# Nanobody side chains against a Chitinophagaceae thioredoxin family protein

The site on this thioredoxin family protein from Chitinophagaceae mixes hydrophobic side chains with charged ones, across helices and neighboring loops. A binder has to cover the oily surface while finding partners for any polar groups it buries.

Target sequence: MPKQITTEEFQTKVTESKFLCVVKFKTKWSGASQIVEPFYKELSITYRGVANFFIVDTEHDNSLAERFGIMELPTILLFKKGTVVDHTIGLTSKQLLIEKIEHALFDNTDEKTN

Starting nanobody: EVQLQASGGGLVQAGGSLRLSCAASRSIAGMVYMGWYRQAPGKQRELVASIKSEDITYYPDSVKGRFAISRDNAENTVYLQMNSLKPEDTAVYYCNTLDSDGRAFWGQGTQVTVSS

In silico complex, binder last:
Amino acid sequence: MPKQITTEEFQTKVTESKFLCVVKFKTKWSGASQIVEPFYKELSITYRGVANFFIVDTEHDNSLAERFGIMELPTILLFKKGTVVDHTIGLTSKQLLIEKIEHALFDNTDEKTN
Amino acid sequence: EVQLQASGGGLVQAGGSLRLSCAASRSIAGMVYMGWYRQAPGKQRELVASIKSEDITYYPDSVKGRFAISRDNAENTVYLQMNSLKPEDTAVYYCNTLDSDGRAFWGQGTQVTVSS
């Protein structure tokens, strides 16, 4: 289940995480956010143990959205090792988000030998 | 520290089938993600199948319905069943895994060649 986090929690939960973090920025009532929410929840279950899913509600504290230059909601940012590695802006599809998550888990330059 | 060895590649006619195996040197029961990737000459490595906890799978559209990933924890082995093979499936196939600490491990590749 996606966890709603505060600006204060962001450093420890996302920036310092060694896992891929998927972070959805939203307002309380947005048509596009309501369309995204059911599959966002589904994917948090699918990727349990693999990637961490978070929600940042911008209604009362917009500081994180300002920090990351977010101009449209919903926006989903993918973080790996404390940096943004991919994103979606506005209405997106479940399939596109899955593709971005799968791509972000491994890249062609991240090789480890046995 | 996990060693992965992919095998089962070969030359096959279009429309044929192959089953790839990825043997792990340690238990895979604690692995949170296992995947098959392929790389054709001159192209980027691309995902063709993944399997997660509870055997939840993902396939890109290019192979969906033709490829099936599975795992056997008792044999420490992940499989890729490849059916209805096409010349564009020709590539070196690699398996990988992600452990619960987020460490990624890649196996040596196995060549699959599909003749027209």
């Amino acid at each position: 289940m996606p966890k709603q986090i505060t600006t204060e929690e962001f450093q420890t939960k996302v920036t310092e995480s060694k896992f891929l973090c998927v972070v959805k920025f939203k307002t309380k009532w947005s048509g596009a956010s309501q369309i995204v929410e059911p599959f966002y929840k589904e994917l948090s279950i699918t990727y349990r143990g693999v990637a961490n899913f978070f929600i940042v509600d911008t209604e009362h504290d917009n500081s994180l959205a300002e920090r990351f230059g977010i101009m449209e909601l919903p926006t989903i940012l993918l973080f790996k090792k404390g940096t943004v590695v991919d994103h979606t802006i506005g209405l997106t599809s479940k399939q596109l988000l899955i593709e971005k998550i799968e791509h972000a888990l491994f890249d062609n330059t991240d090789e480890k030998t046995n | 520290e996990v060693q992965l060895q992919a095998s089962g590649g070969g030359l096959v006619q279009a429309g044929g089938s192959l089953r790839l195996s990825c043997a792990a040197s340690r238990s895979i029961a604690g692995m949170v993600y296992m995947g098959w990737y392929r790389q054709a000459p001159g192209k980027q490595r691309e995902l063709v199948a993944s399997i997660k906890s509870e055997d939840i799978t993902y396939y890109p559209d290019s192979v969906k319905g033709r490829f099936a990933i599975s795992r056997d924890n008792a044999e420490n082995t992940v499989y890729l069943q490849m059916n209805s093979l096409k010349p564009e499936d020709t590539a070196v196939y690699y398996c990988n895994t992600l452990d619960s600490d987020g460490r990624a491990f890649w196996g040596q590749g196995t060549q699959v060649t599909v003749s027209s």

All structures and binding outcomes here are computed, not measured. Numbering runs sequentially along each chain and follows no antibody scheme. Every swap is in the binder, and each mutant is compared with its parent, the best design up to that point.

## p.Asp101Arg

Binder Asp101, in CDR3, only grazes target Lys18 and Phe19. With p.Asp101Arg in place, predicted binding falls sharply. No reliable pose emerges. Repulsion between the new arginine and target Lys18 is a plausible cause.

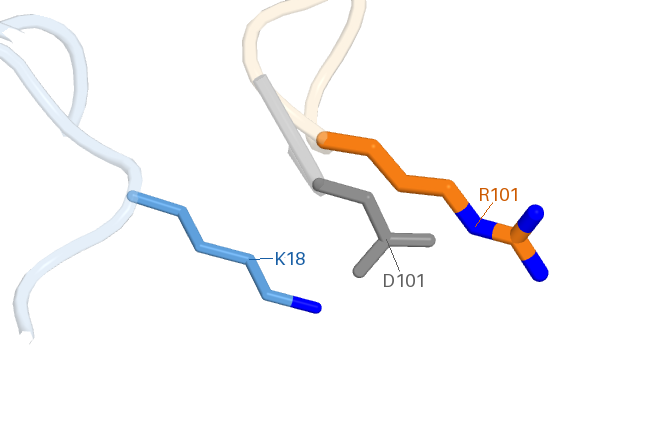
The p.Asp101Arg swap near target Lys18, with the old side chain gray, the new one orange and target residues blue. Throughout, dashed lines are the polar contacts of just the one model drawn; the text follows the consensus of the predictions, so the two can differ.

## p.Tyr33His

Binder Tyr33, in CDR1, lies against target Val50, Glu102, Leu105 and Phe106 and hydrogen bonds to Glu102. Modeling suggests that, upon p.Tyr33His, the binder loses affinity. Histidine retains only Val50 and Phe106, and the pose shifts: binder Tyr37 gains a hydrogen bond to target Glu102 while binder Ser50 loses one. The shorter side chain probably cannot span both the hydrophobic patch and the carboxylate.

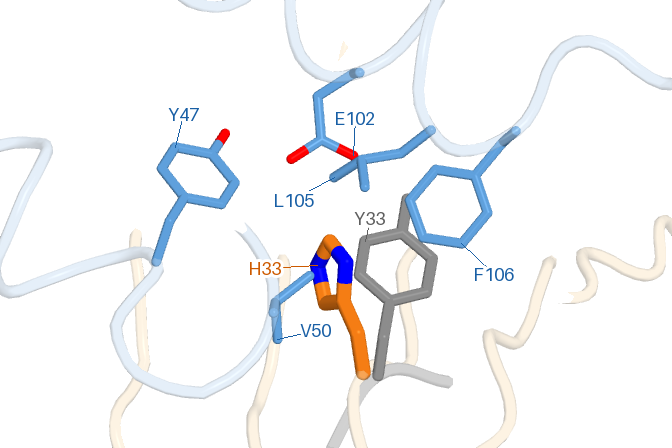
The p.Tyr33His swap among target Tyr47, Val50, Glu102, Leu105 and Phe106.

## p.Tyr33Lys

This swap replaces the same tyrosine, which links target Glu102 to the hydrophobic patch. Assuming the binder acquires p.Tyr33Lys, the complex is expected to be far less stable. The model cannot place the mutant with confidence. Lysine could in principle pair with Glu102, but a flexible, charged chain seems a poor substitute for the ring.

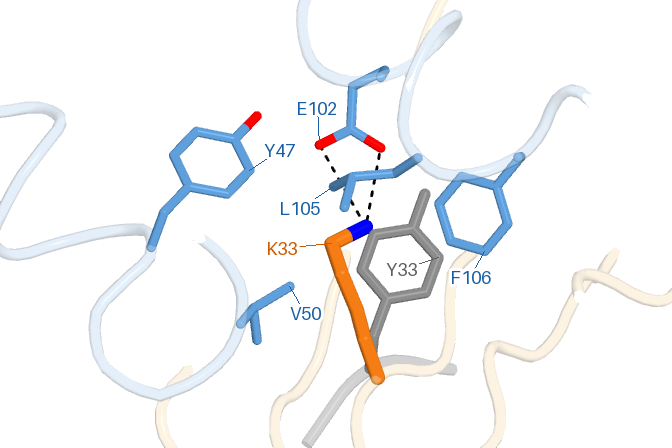
The p.Tyr33Lys swap with target Tyr47, Val50, Glu102, Leu105 and Phe106.

## p.Lys52Arg + p.Asp101Lys

Binder Lys52, in CDR2, rests on target Thr46 and Tyr47 and forms a salt bridge with Glu102, while binder Asp101 skims target Lys18 and Phe19. With both swaps in place, computed binding drops steeply. The pose is uncertain. A positive charge near target Lys18 is again suspect, although the bulkier Arg52 may contribute.

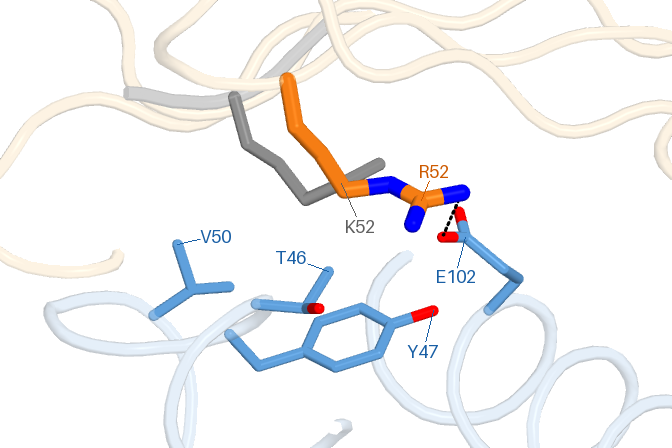
The p.Lys52Arg swap beside target Thr46, Tyr47, Val50 and Glu102.

## p.Val32His + p.Ser50Tyr + p.Lys52Arg

Binder Val32 contacts target Gly49 and Val50, and binder Ser50 and Lys52 both engage target Glu102. Modeling suggests that this mutant loses much of its affinity. It has no dependable pose. Three larger side chains may crowd the interface, but none can be singled out.

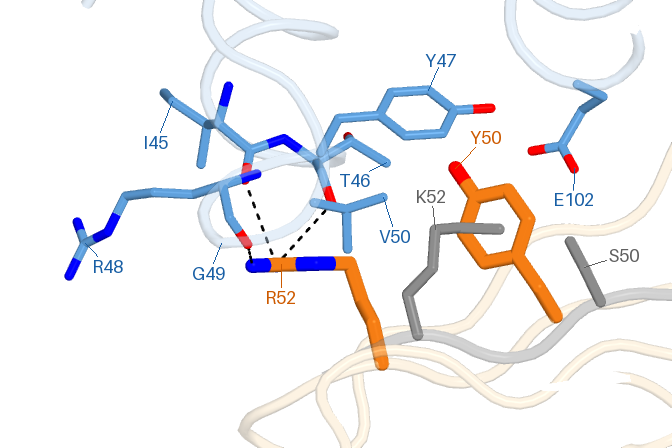
The p.Lys52Arg and p.Ser50Tyr swaps facing target Ile45 through Val50 and Glu102.

## p.Val32Leu + p.Leu98Tyr

Binder Val32 sits on target Gly49 and Val50, and binder Leu98, in CDR3, on target Phe106. Assuming the binder acquires both swaps, the complex is predicted to be less stable. Leu32 touches target Arg48 and Gly49, while Tyr98 moves onto target Val50 and Leu105 and hydrogen bonds to the latter's backbone. Binder positions 33, 96, 98 and 104 all lose Phe106, which may outweigh the new contacts.

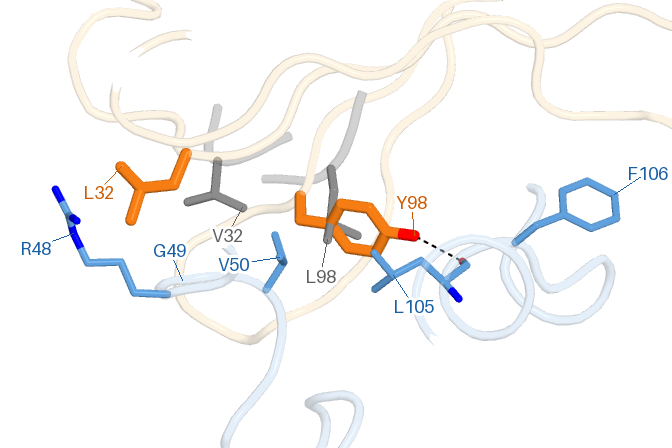
The p.Leu98Tyr and p.Val32Leu swaps with target Arg48, Gly49, Val50, Leu105 and Phe106.

## p.Leu98Arg

Here binder Leu98, which packs against target Phe106, is changed alone. With p.Leu98Arg in place, predicted binding stays about level, and the parent is kept. Arginine forms a salt bridge with target Asp107 and a hydrogen bond to the Leu105 backbone. Binder Tyr33, Asn96 and Ala104 leave target Phe106 as binder Arg45 reaches it, so polar gains appear to offset lost packing.

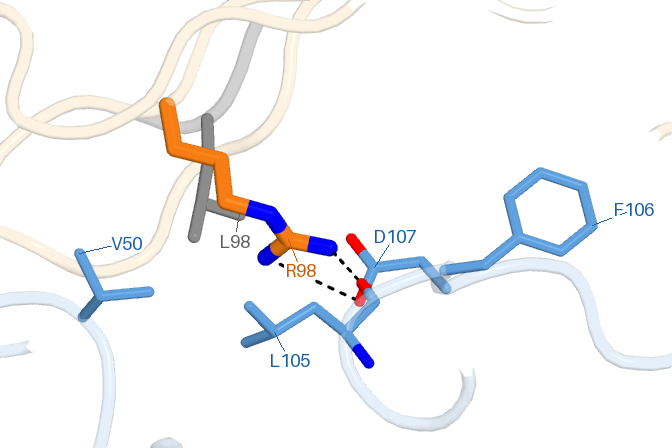
The p.Leu98Arg swap near target Val50, Leu105, Phe106 and Asp107.

## p.Tyr33His + p.Asp101Thr + p.Ala104Tyr

Binder Tyr33 bonds to target Glu102 and shares target Phe106 with binder Ala104, while binder Asp101 lies at the rim by target Lys18. Modeling suggests a large loss of affinity for this combination. No credible pose is found. His33 is already unfavorable alone, and a tyrosine at 104 may add crowding.

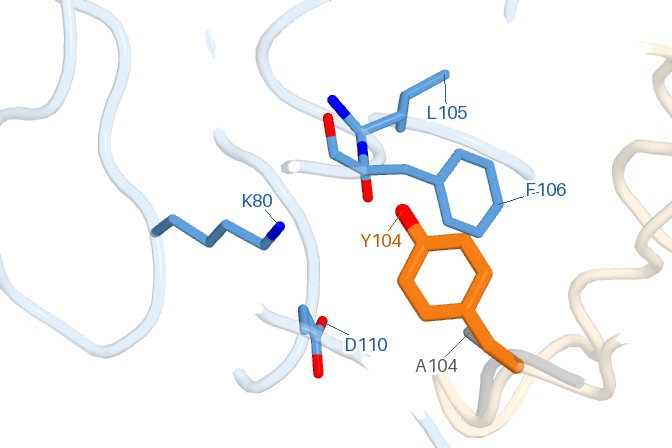
The p.Ala104Tyr swap overlaid on the parent's pose, with target Lys80, Leu105, Phe106 and Asp110.

## p.Asn96Leu

Binder Asn96, in CDR3, lies against target Phe106. Assuming the binder acquires p.Asn96Leu, the modeled complex is much less stable. Its pose is unresolved. Leucine looks like a natural partner for phenylalanine, so the contacts do not explain this; asparagine may help shape the loop.

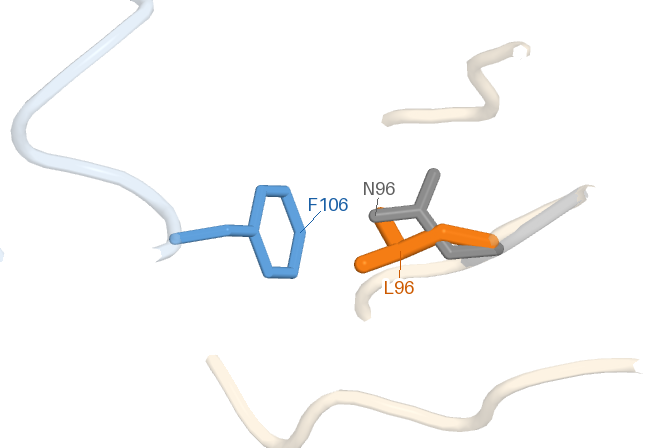
The p.Asn96Leu swap overlaid on the parent's pose, beside target Phe106.

## p.Tyr58Thr + p.Ser100Ala + p.Asp101Asn

Binder Tyr58, in CDR2, covers target Ile98 and Glu102. Binder Ser100 and Asp101 brush target Phe19, and Asp101 also Lys18. With these swaps in place, computed binding is roughly unchanged, so the parent stays. Thr58 keeps only Ile98, and Ala100 and Asn101 remain marginal. Binder Tyr37 now bonds to target Glu102 and binder Glu54 pairs with target Arg48, perhaps compensating for the missing ring.

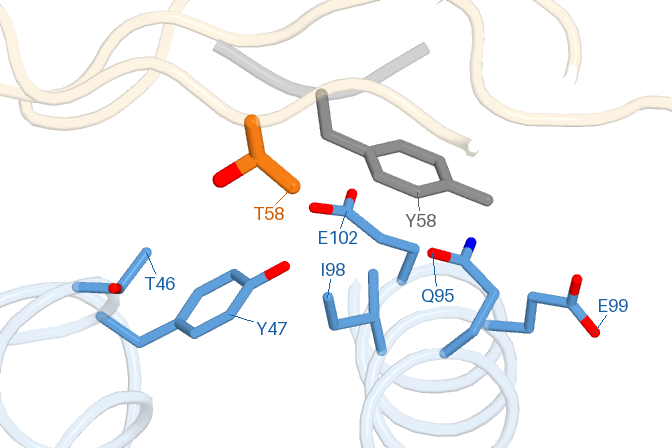
The p.Tyr58Thr swap with target Thr46, Tyr47, Gln95, Ile98, Glu99 and Glu102.

## p.Tyr58Phe

This swap removes just the hydroxyl of binder Tyr58, whose ring meets target Ile98 and Glu102. Modeling suggests that the binder gains affinity, and the mutant becomes the parent. Phe58 keeps both contacts and adds target Glu99. Farther away, binder Arg103 and Ala104 engage target Asp110, and Ala104 also Glu111. The hydroxyl has no evident bonding partner, so removing it may let the binder seat more closely.

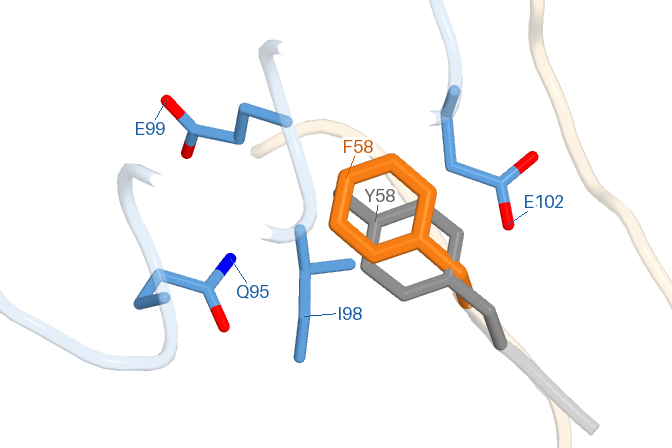
The p.Tyr58Phe swap against target Gln95, Ile98, Glu99 and Glu102.

## p.Phe58Asn + p.Asn96Asp

Binder Phe58 spans target Ile98, Glu99 and Glu102, and binder Asn96 touches target Phe106. Assuming the binder acquires both swaps, the complex is expected to be far less stable. The model settles on no clear pose. Asp96 would put a charge against an aromatic ring and Asn58 an amide against isoleucine; either could be costly.

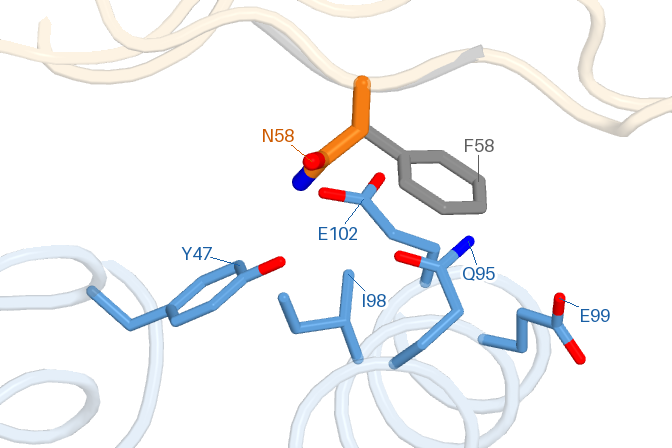
The p.Phe58Asn swap overlaid on the parent's pose, with target Tyr47, Gln95, Ile98, Glu99 and Glu102.

## p.Lys52Asn + p.Phe58Val + p.Gly102Gln

Binder Lys52 contacts target Thr46 and Tyr47 and pairs with Glu102. Binder Phe58 covers target Ile98, Glu99 and Glu102, while binder Gly102, in CDR3, hardly reaches target Lys18, Phe19 and Thr109. With these swaps in place, predicted binding rises, and all three are carried forward.

Asn52 hydrogen bonds to the target's Thr46 backbone, and Val58 retains Ile98. Gln102 lies on target Phe19 and bonds to the target's Val50 backbone. Target Glu102 loses binder Lys52 and Ser50 but gains binder Tyr37, and binder Glu54 pairs with target Arg48. Amides matched to exposed backbone may repay the lost salt bridge, though no single swap can take the credit.

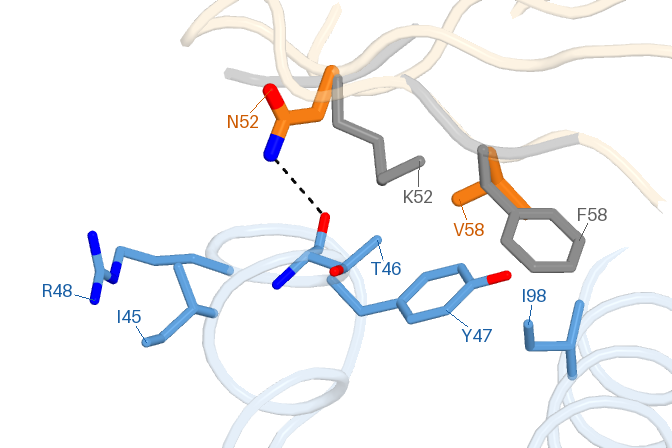
The p.Phe58Val and p.Lys52Asn swaps in superimposed binders, with target Ile45, Thr46, Tyr47, Arg48 and Ile98.

## p.Tyr33Glu

In this parent, binder Tyr33 touches target Val50 and Phe106 and still bonds to Glu102. Modeling suggests that, upon p.Tyr33Glu, affinity falls greatly. No trustworthy pose remains. The swap removes the ring and would set one carboxylate beside another, which is likely repulsive.

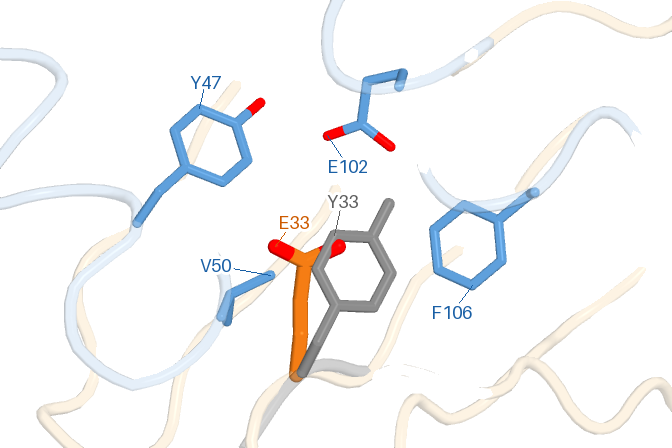
The p.Tyr33Glu swap overlaid on the parent's pose, with target Tyr47, Val50, Glu102 and Phe106.

## p.Val32Tyr + p.Ala104Pro

Binder Val32 meets target Gly49 and Val50, and binder Ala104 meets target Phe106. Assuming the binder acquires both swaps, the complex is predicted to be more stable, making this the new parent. Tyr32 rests on Gly49, Pro104 keeps Phe106, and binder Asn52 adds a bond to the target's Ile45 backbone. Proline may stiffen CDR3 and tyrosine may lie well over glycine, but their effects are not separated.

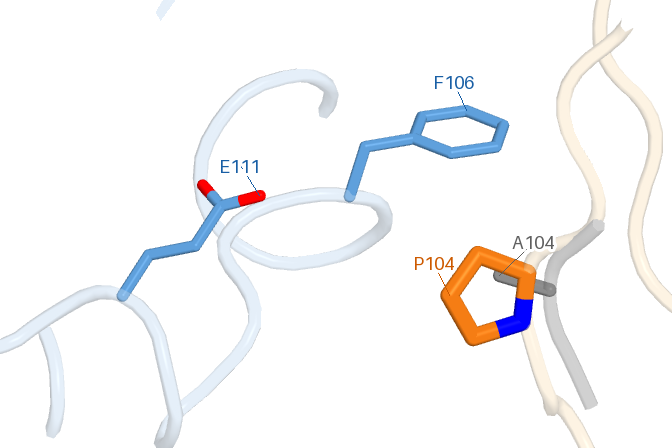
The p.Ala104Pro swap beside target Phe106 and Glu111.

## p.Tyr33Leu

Binder Tyr33 now contacts target Glu102 and Phe106, with its hydrogen bond to Glu102 intact. With p.Tyr33Leu in place, modeled binding falls steeply. Leucine packs against target Tyr47, Val50 and Phe106 but offers Glu102 nothing. Hydrophobic contact alone apparently cannot replace a ring that also bonds to the carboxylate.

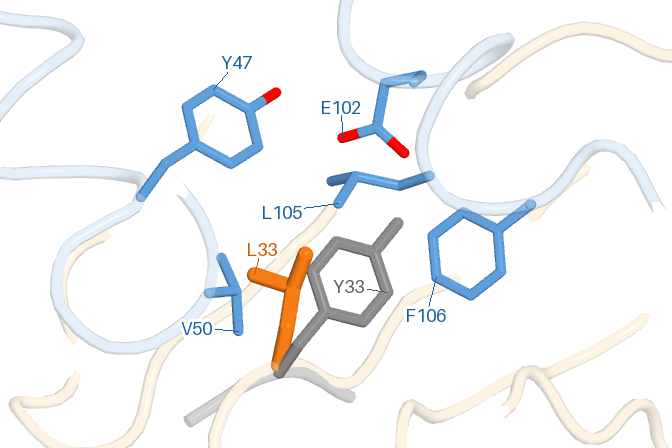
The p.Tyr33Leu swap among target Tyr47, Val50, Glu102, Leu105 and Phe106.

## p.Tyr33Met + p.Gln102Met

Binder Tyr33 bonds to target Glu102 beside Phe106, and binder Gln102 touches target Phe19 and bonds to the Val50 backbone. Modeling suggests that this mutant loses a great deal of affinity. Met33 contacts target Tyr47, Val50 and Phe106, and Met102 contacts Phe19 and Val50. Both hydrogen bonds disappear, which probably matters even though binder Ser50 regains target Glu102.

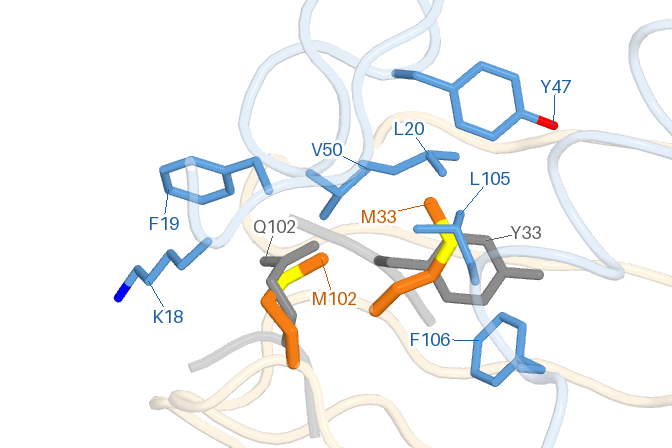
The p.Tyr33Met and p.Gln102Met swaps with target Lys18, Phe19, Leu20, Tyr47, Val50, Leu105 and Phe106.

## p.Asn52Phe + p.Leu98Phe

Binder Asn52 bonds to the backbone of target Ile45 and Thr46, and binder Leu98 sits against target Leu105 and Phe106. Assuming the binder acquires both swaps, the computed complex is much less stable. The mutant cannot be placed reliably. Phe52 cannot make those hydrogen bonds, and either ring may be too bulky.

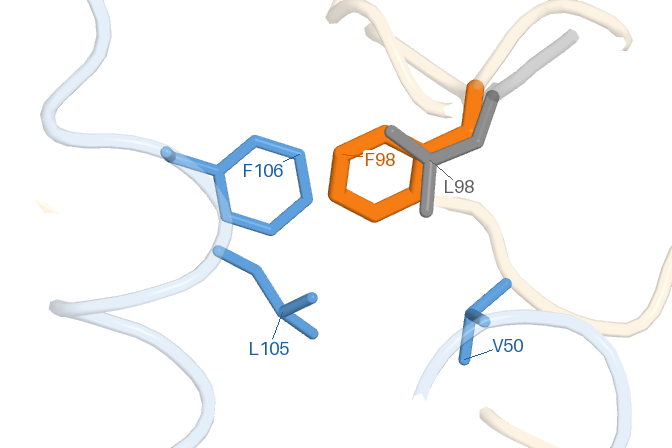
The p.Leu98Phe swap near target Val50, Leu105 and Phe106.

## p.Leu98Arg

Binder Leu98, against target Leu105 and Phe106, is swapped alone in the current parent. With p.Leu98Arg in place, predicted binding falls sharply, and the parent is retained. There is no convincing pose, although the same swap is neutral in the starting design. The altered CDR3 may no longer allow the adjustment that arginine needs, so tolerance in one parent need not transfer to another.

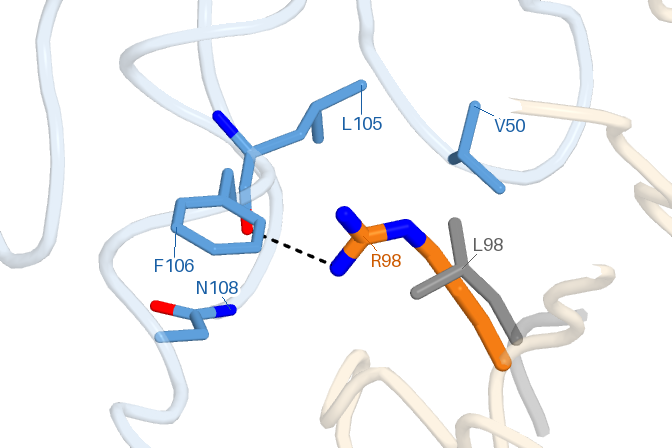
The p.Leu98Arg swap with target Val50, Leu105, Phe106 and Asn108.

## The resulting design

The best design carries p.Val32Tyr + p.Lys52Asn + p.Tyr58Val + p.Gly102Gln + p.Ala104Pro. It is predicted to bind far better than the starting nanobody, with a confidently modeled interface.

Final sequence: EVQLQASGGGLVQAGGSLRLSCAASRSIAGMYYMGWYRQAPGKQRELVASINSEDITVYPDSVKGRFAISRDNAENTVYLQMNSLKPEDTAVYYCNTLDSDQRPFWGQGTQVTVSS

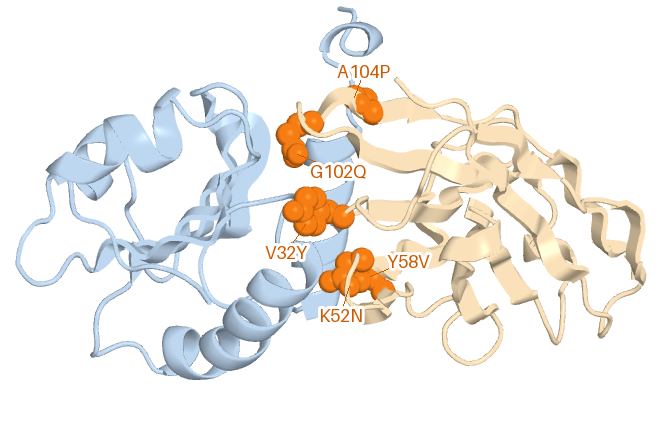
The whole final complex, with the target pale blue, the binder pale orange and side chains that differ from the start as orange spheres.

## What this target wants

The predictions favor an interface built around target Phe106 and Glu102. Binder Tyr33 and framework Tyr37 serve both, packing against the phenylalanine and hydrogen bonding to the glutamate. Binder Asn96, Leu98, Pro104 and Trp106 complete the cover of Phe106.

Around that core, the favored design uses amides at binder positions 52 and 102 to bond to target backbone, tyrosine at 32 over target Gly49, and a nonpolar residue at 58 against target Ile98. Most of these choices arrive in combinations, so their individual worth is uncertain. Salt bridges line the rim, joining binder Arg45, Glu54 and Asp101 to target Glu111, Arg48 and Lys18, respectively.

The predictions argue most firmly against replacing binder Tyr33. They also discourage changing Asn96, putting a positive charge at 101, and introducing larger residues at 52 or 98. They favor keeping hydrogen bonds to target Glu102 and the exposed backbone over trading them for extra hydrophobic contact.